# Nanobody mutations against the Mini-circle protein

The target is the Mini-circle protein of Actinomycetes, or possibly one domain of it. The site spans helices bearing aromatic side chains and neighbouring loops rich in aspartate, glutamate and proline.

Target sequence: MDRATKQSGQAEPAEDADERDVVLGWLAFHRDALARNCAGLSPDQLVLESAPPSDLTLLGLVRHLTEMERWYLTASLSGRDLPDLYCTPEDDAADIVGLDASMVDDSFDHWYAEIASVDALLAELTLDDPTASGGSTVRWCVLKVVEEYARHNGHADLIRERIDGAVGE

Starting nanobody: QVQLVESGGGLVQAGGSLRLSCAASGFTLYFYTAAWFRRAPGKEREFVAAIGRSSSDTFYTDSVKGRFTISRDHAKNTVSLQMNSLRPEDTAVYYCATREPMSRYRYWGQGTRVTVSA

This is the structural model for those sequences.
Amino acid sequence: MDRATKQSGQAEPAEDADERDVVLGWLAFHRDALARNCAGLSPDQLVLESAPPSDLTLLGLVRHLTEMERWYLTASLSGRDLPDLYCTPEDDAADIVGLDASMVDDSFDHWYAEIASVDALLAELTLDDPTASGGSTVRWCVLKVVEEYARHNGHADLIRERIDGAVGE
Amino acid sequence: QVQLVESGGGLVQAGGSLRLSCAASGFTLYFYTAAWFRRAPGKEREFVAAIGRSSSDTFYTDSVKGRFTISRDHAKNTVSLQMNSLRPEDTAVYYCATREPMSRYRYWGQGTRVTVSA
Repeated sequence: MDRATKQSGQAEPAEDADERDVVLGWLAFHRDALARNCAGLSPDQLVLESAPPSDLTLLGLVRHLTEMERWYLTASLSGRDLPDLYCTPEDDAADIVGLDASMVDDSFDHWYAEIASVDALLAELTLDDPTASGGSTVRWCVLKVVEEYARHNGHADLIRERIDGAVGE
Repeated sequence: QVQLVESGGGLVQAGGSLRLSCAASGFTLYFYTAAWFRRAPGKEREFVAAIGRSSSDTFYTDSVKGRFTISRDHAKNTVSLQMNSLRPEDTAVYYCATREPMSRYRYWGQGTRVTVSA
């Protein structure tokens, strides 16, 4: 089986869809893109720093985007006072540095759980709603997370290519 | 315009207290980890205390534990540092800073001066 070839997954949102479907469609697209960048790799490959001098790894990006979903969406949309999963205020790199293969399963479990929490919250909200935390709209927070994913999927594409030659979109 | 403004500094005798405040404008602190750093004369800037999005996620450098308390007020968009049992070694310019996960502290205030006299 060719593990170097990424499979096409989530389609881009339709060009004529309404704003909600476009915005949430891009979020879904980028979540899938990160998952596809990780697909078919061993735990050791997921923690490989394949693009020195950068410390970035595919697992580090999964953990980082988990925190972005949690901070910008789960917490802000619900108003819940949630602890960070990985980062501490003292150690601002804990989500991406010092990773090893034993962390892979838990990291993906947390990511998928966070996605499920976010989707459940978004199902009850409109883009114009203010966040429960105040000071922002649901639209702003979703688009911030889409921006985070898009930027980091660019990093993931290069990291993946350095691991096994697979190319992104 | 994105801005952090510190206030509450001043001159205080050893053993006294001060409360520093950091107000954000142009963005909401809710999304950020917030911290206080300080720079004593002739020294590099050092970490003092930080607070995560959860108010229970607080961290302190060893020399201030038990004396300083960091807190945040989401409604006022502020972070505060209550400084008790002050010592001359606490004399410094205190800076408020914020960061996202996976990022360095990007937004910094101009600082507020604290002087602790013997």

Every structure and binding outcome here comes from prediction rather than experiment. Residues are numbered sequentially along each chain, without an antibody scheme. Mutations are always in the nanobody, whose binding loops are CDR1, CDR2 and CDR3. Each variant is built on and compared with the current lead, initially the starting design.

## Y30→F/F31→N

What happens when CDR1 takes Y30→F/F31→N?

The result is a predicted loss. Binder Y30 had hydrogen-bonded to the backbone of target A75, while binder F31 lay against target Y72, S76, W140 and C141. The variant cannot be placed reliably. Polar asparagine plausibly suits that largely hydrophobic patch poorly, though the mutations are not tested separately.

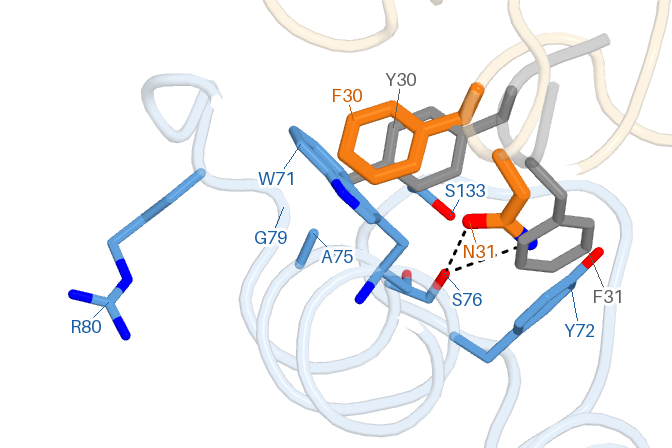
Y30→F/F31→N near target Y72, A75 and S76, with old side chains gray, new ones orange and target residues blue. Each close-up shows one of several predicted models, with close polar atoms joined by dashes; the discussion ignores those that don't recur across predictions.

## F59→D/Y105→K

How do the charges introduced by F59→D/Y105→K fare?

The prediction is essentially unchanged, and the current lead stays. In CDR2, F59 rested on target P89 and E90; aspartate keeps only E90, a like charge. In CDR3, lysine loses the hydrogen bond from Y105 to the target's P89 backbone. Binder D57 and R99 also lose backbone bonds, but R99 gains a salt bridge to target D92, which may compensate.

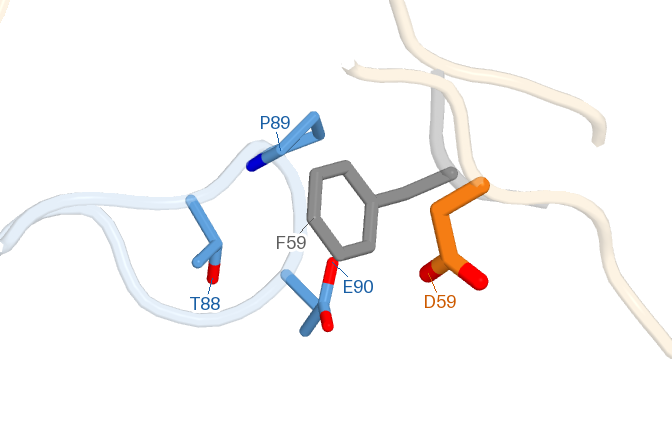
F59→D beside target T88, P89 and E90.

## I51→L/Y105→N

What does I51→L/Y105→N do across CDR2 and CDR3?

It brings a predicted loss, with no dependable model of the complex. Binder I51 only grazed target P89, and the Y105 hydrogen bond proved dispensable in the previous variant, so the contacts do not explain this result.

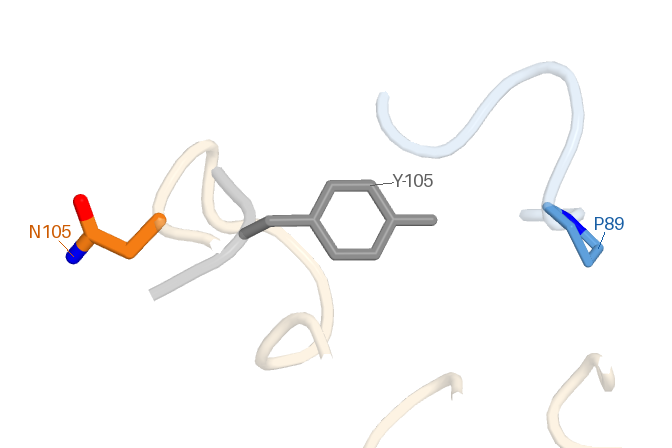
Y105→N next to target P89.

## P101→S

Does P101→S in CDR3 make a difference?

The predicted outcome is about level, so the mutation is not kept. Proline nestled against target E67, M68 and W71, whereas serine only brushes the surface. Binder D57 and Y105 lose hydrogen bonds, but binder R99 now reaches the target's P89 backbone and pairs with D92, perhaps offsetting those costs.

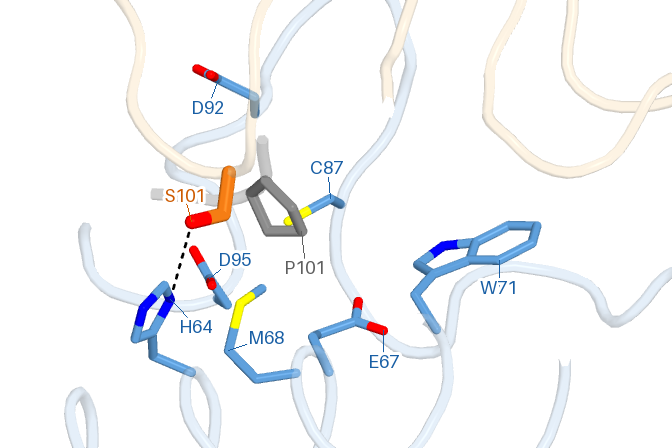
P101→S among target E67, M68, W71 and D92.

## D57→Y

What follows from D57→Y in CDR2?

A predicted loss follows. The aspartate touched target P83 and hydrogen-bonded to the backbone of target D84, despite their matching charges. Tyrosine removes that repulsion, yet no convincing pose emerges. Its ring may be too bulky here.

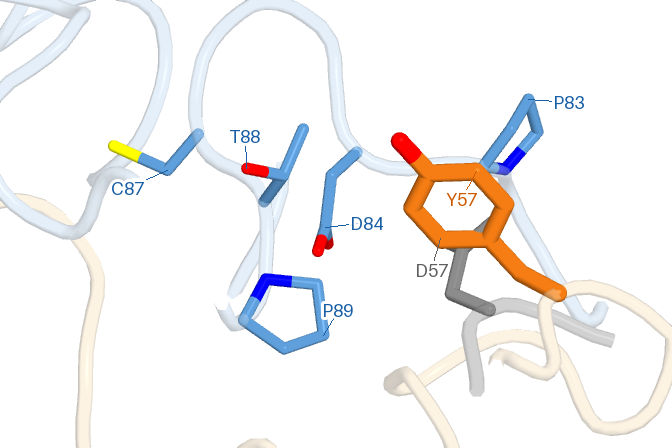
D57→Y near target P83, D84 and P89.

## Y30→F/R99→K

How does the conservative pair Y30→F/R99→K compare?

There is no clear predicted change, and neither mutation is retained. Binder F30 sits against target A75, S76 and S133 without tyrosine's hydrogen bond. In CDR3, K99 exchanges arginine's bond to the target's T88 backbone for a salt bridge with D92, while binder D57 and Y105 lose their backbone bonds. Tolerance of F30 here suggests that F31→N drove the earlier loss.

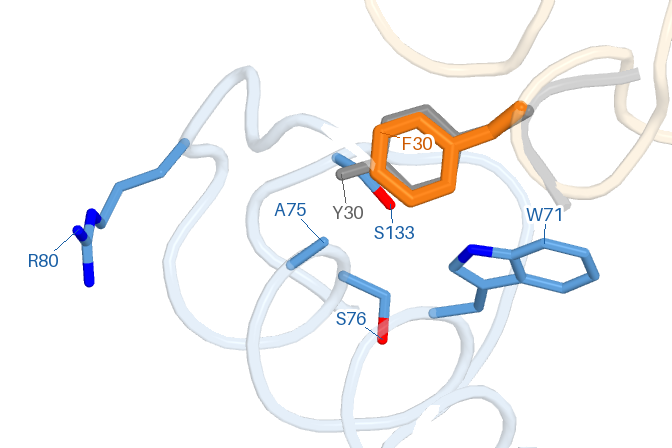
Y30→F beside target A75, S76 and S133.

## A50→Q/S54→N

What comes of placing amides in CDR2 with A50→Q/S54→N?

The pair gives a predicted loss and an uncertain pose. Binder A50 lay against target P89, and binder S54 hydrogen-bonded to target D81. Both replacements are larger, so either could crowd the target's loop.

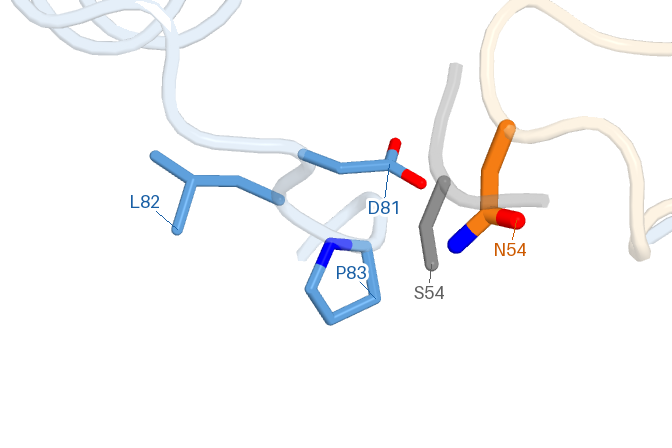
S54→N near target D81, L82 and P83.

## D57→E/E100→D

Does exchanging acids through D57→E/E100→D matter?

Yes, a loss is predicted, and the nanobody finds no settled position. Binder D57 had bonded to the target's D84 backbone, and E100 in CDR3 formed a salt bridge with target K144, close to E148. Charge is preserved, so side-chain length probably matters at one or both positions.

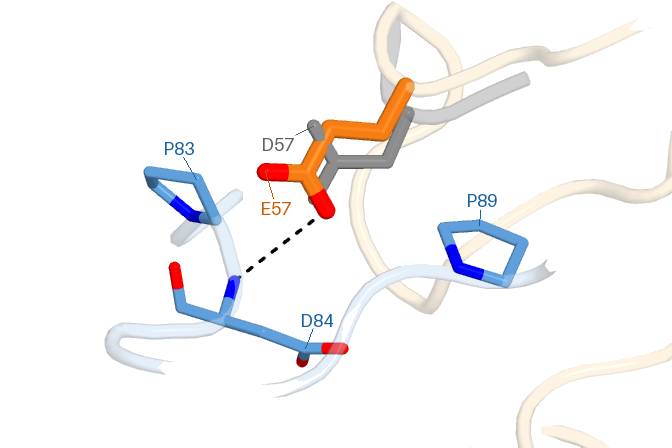
D57→E alongside target P83, D84 and P89.

## Y30→R/M102→R

What is the effect of arginines in CDR1 and CDR3, Y30→R/M102→R?

The effect is a large predicted gain, and this variant becomes the current lead. Binder R30 stays against target A75 and S76 and hydrogen-bonds to the backbone of target R80. Binder M102 had touched target H64, D95 and I96. Its replacement forms a salt bridge with target D55, lies along A93 and I96, and bonds through its own backbone to D92.

The pose also shifts. Binder T28 gains a hydrogen bond to target S136, binder S54 switches from target D81 to the L82 backbone, and binder D57 loses its backbone bond. Arginine offers a long stem for packing and a positive tip, which plausibly suits this acidic surface, but neither mutation can take sole credit.

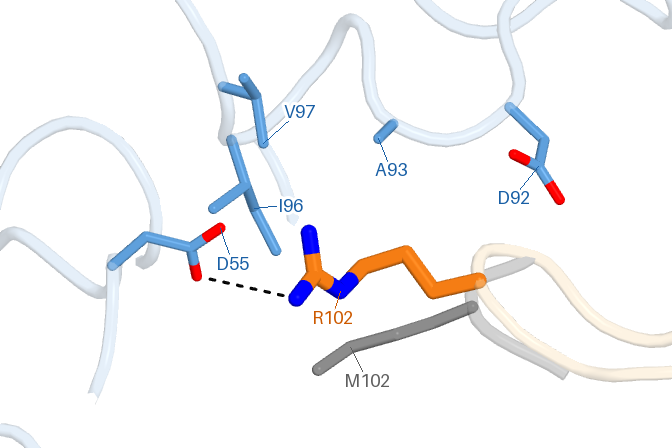
M102→R near target D55, D92, A93 and I96, with the old binder laid onto the new pose.

## R99→W/R102→F

How does CDR3 respond to the aromatic pair R99→W/R102→F?

It suffers a large predicted loss, leaving no trustworthy pose. In the current lead, binder R99 bonds to the target's P89 backbone and pairs with D92, while binder R102 pairs with target D55. Neutral rings cannot form these salt bridges, a likely cause, although their bulk may contribute.

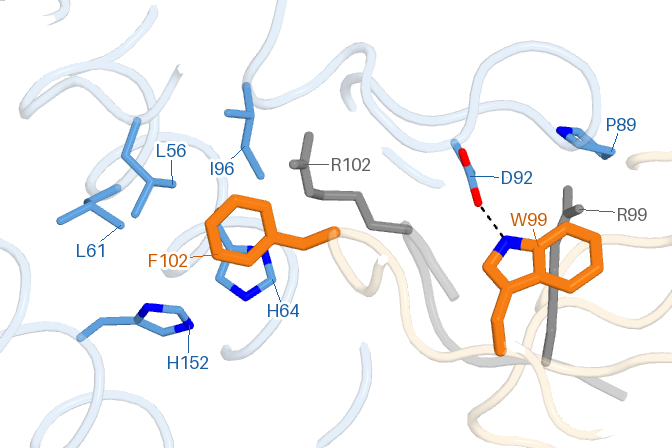
R99→W/R102→F among target H64, P89, D92 and I96.

## S54→N/F59→Y

Where does S54→N/F59→Y in CDR2 leave the design?

It falls well behind, a large predicted loss. Binder S54 had bonded to the target's L82 backbone beside P83 and D84, and binder F59 leaned on target E90. The variant has no reliable placement. Both variants containing S54→N lose, which casts suspicion on asparagine without isolating it.

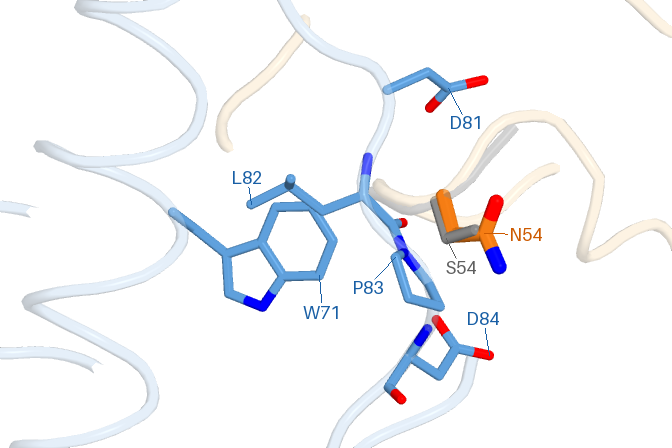
S54→N beside target L82, P83 and D84.

## A50→Y

What does A50→Y do at the start of CDR2?

This mutation alone produces a large predicted loss. Alanine makes only glancing contact with target P89, and with tyrosine the complex is no longer modelled with confidence. The ring may collide with the target or nearby binder residues: light contact need not mean spare room.

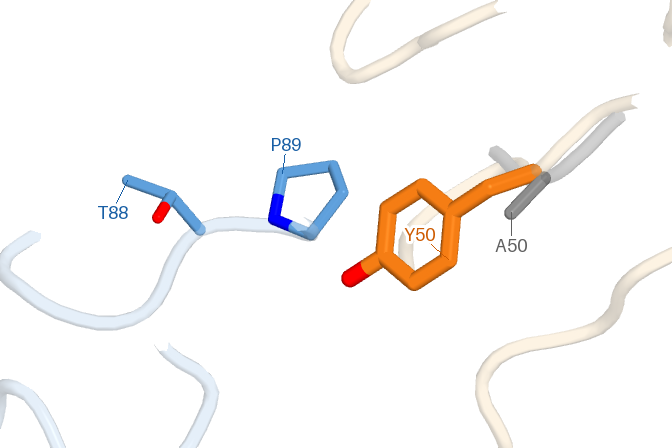
A50→Y near target T88 and P89.

## D57→S

How does D57→S in CDR2 turn out?

It yields a predicted gain and is carried into the current lead. Aspartate sat against target D84, T88 and P89, with its charge close to that of D84. Serine hydrogen-bonds to D84 and still touches P89. Elsewhere, binder R30 gains a bond to target S133, while binder T33 and S54 lose some packing.

Relief of repulsion is a likely reason, but tyrosine was also neutral and lost, albeit in the starting design. Together with the loss for the glutamate-containing variant, this suggests a preference for something both small and uncharged.

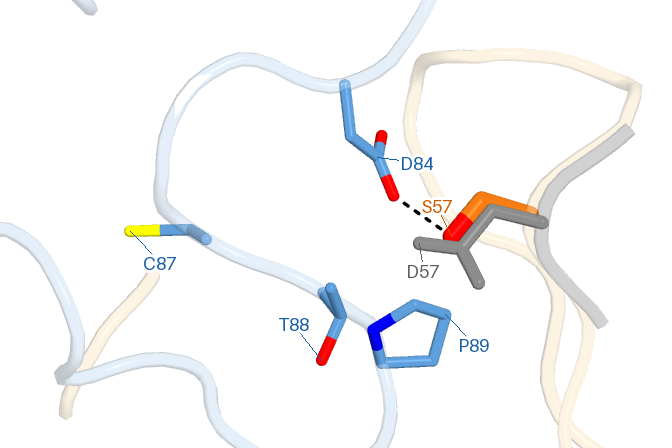
D57→S beside target D84, T88 and P89.

## S54→P

What happens when S54→P puts proline in CDR2?

The predicted loss is large, and the pose becomes uncertain. Serine hydrogen-bonded to the target's L82 backbone and rested against P83. Proline cannot donate a hydrogen bond and restricts the loop's shape, and either effect could be responsible.

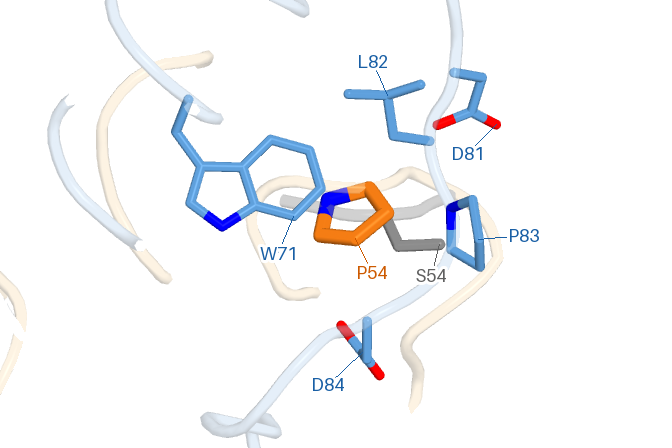
S54→P near target D81, L82 and P83.

## R102→G

What does R102→G change in CDR3?

It causes a predicted loss. Glycine keeps a backbone hydrogen bond with target D92 but gives up the salt bridge to D55 and the packing against A93 and I96. Binder S55 gains a bond to target D81, while binder E100 approaches the like-charged target E148. This single mutation supports a contribution from the R102 side chain, though glycine's flexibility may also matter.

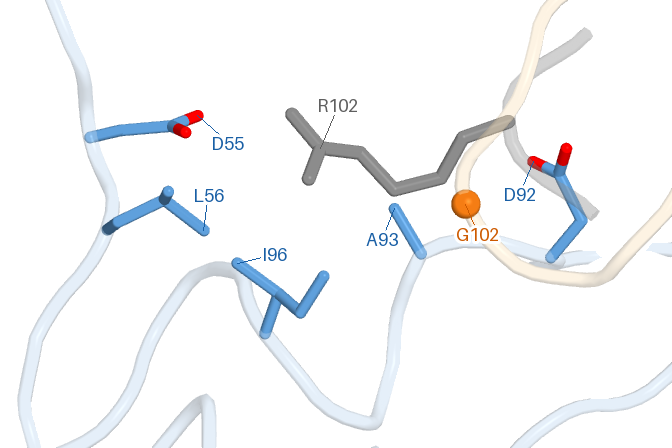
R102→G among target D55, D92, A93 and I96.

## The design with Y30→R/D57→S/M102→R

The best design overall carries these three mutations. It shows a large predicted gain over the start, and its interface is modelled with moderate confidence.

Final nanobody: QVQLVESGGGLVQAGGSLRLSCAASGFTLRFYTAAWFRRAPGKEREFVAAIGRSSSSTFYTDSVKGRFTISRDHAKNTVSLQMNSLRPEDTAVYYCATREPRSRYRYWGQGTRVTVSA

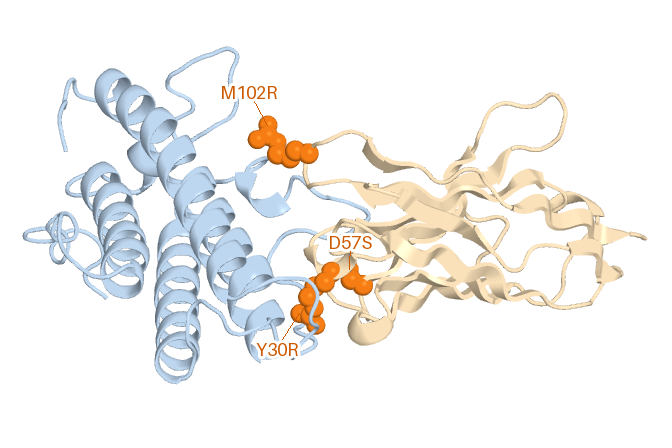
The whole complex, with the target pale blue, the binder pale orange and the side chains from Y30→R/D57→S/M102→R as orange spheres.

## What does this target want from a binder?

The predictions favor positive side chains in CDR3 facing the target's acidic loops. Binder R102 reaches target D55 while lying against A93 and I96, and binder R99 pairs with target D92.

In CDR1, they favor an aromatic F31 against target Y72 and W140, with polar T28 bonding to target S136. Binder R30 combines packing with hydrogen bonds to target A75 and S133, although its benefit is never isolated.

In CDR2, small residues fare best along the target's loop: A50 near target P89, S54 bonding to the L82 backbone and S57 bonding to D84. Binder R53 adds a salt bridge to target E67 and packing against W71, while binder F59 rests on target E90.

The predictions argue against bulky rings at binder positions 50 and 57, an acid facing target D84, proline at 54, and removal of the CDR3 positive charges at 99 and 102. More tentatively, they also disfavor asparagine at binder positions 31 and 54.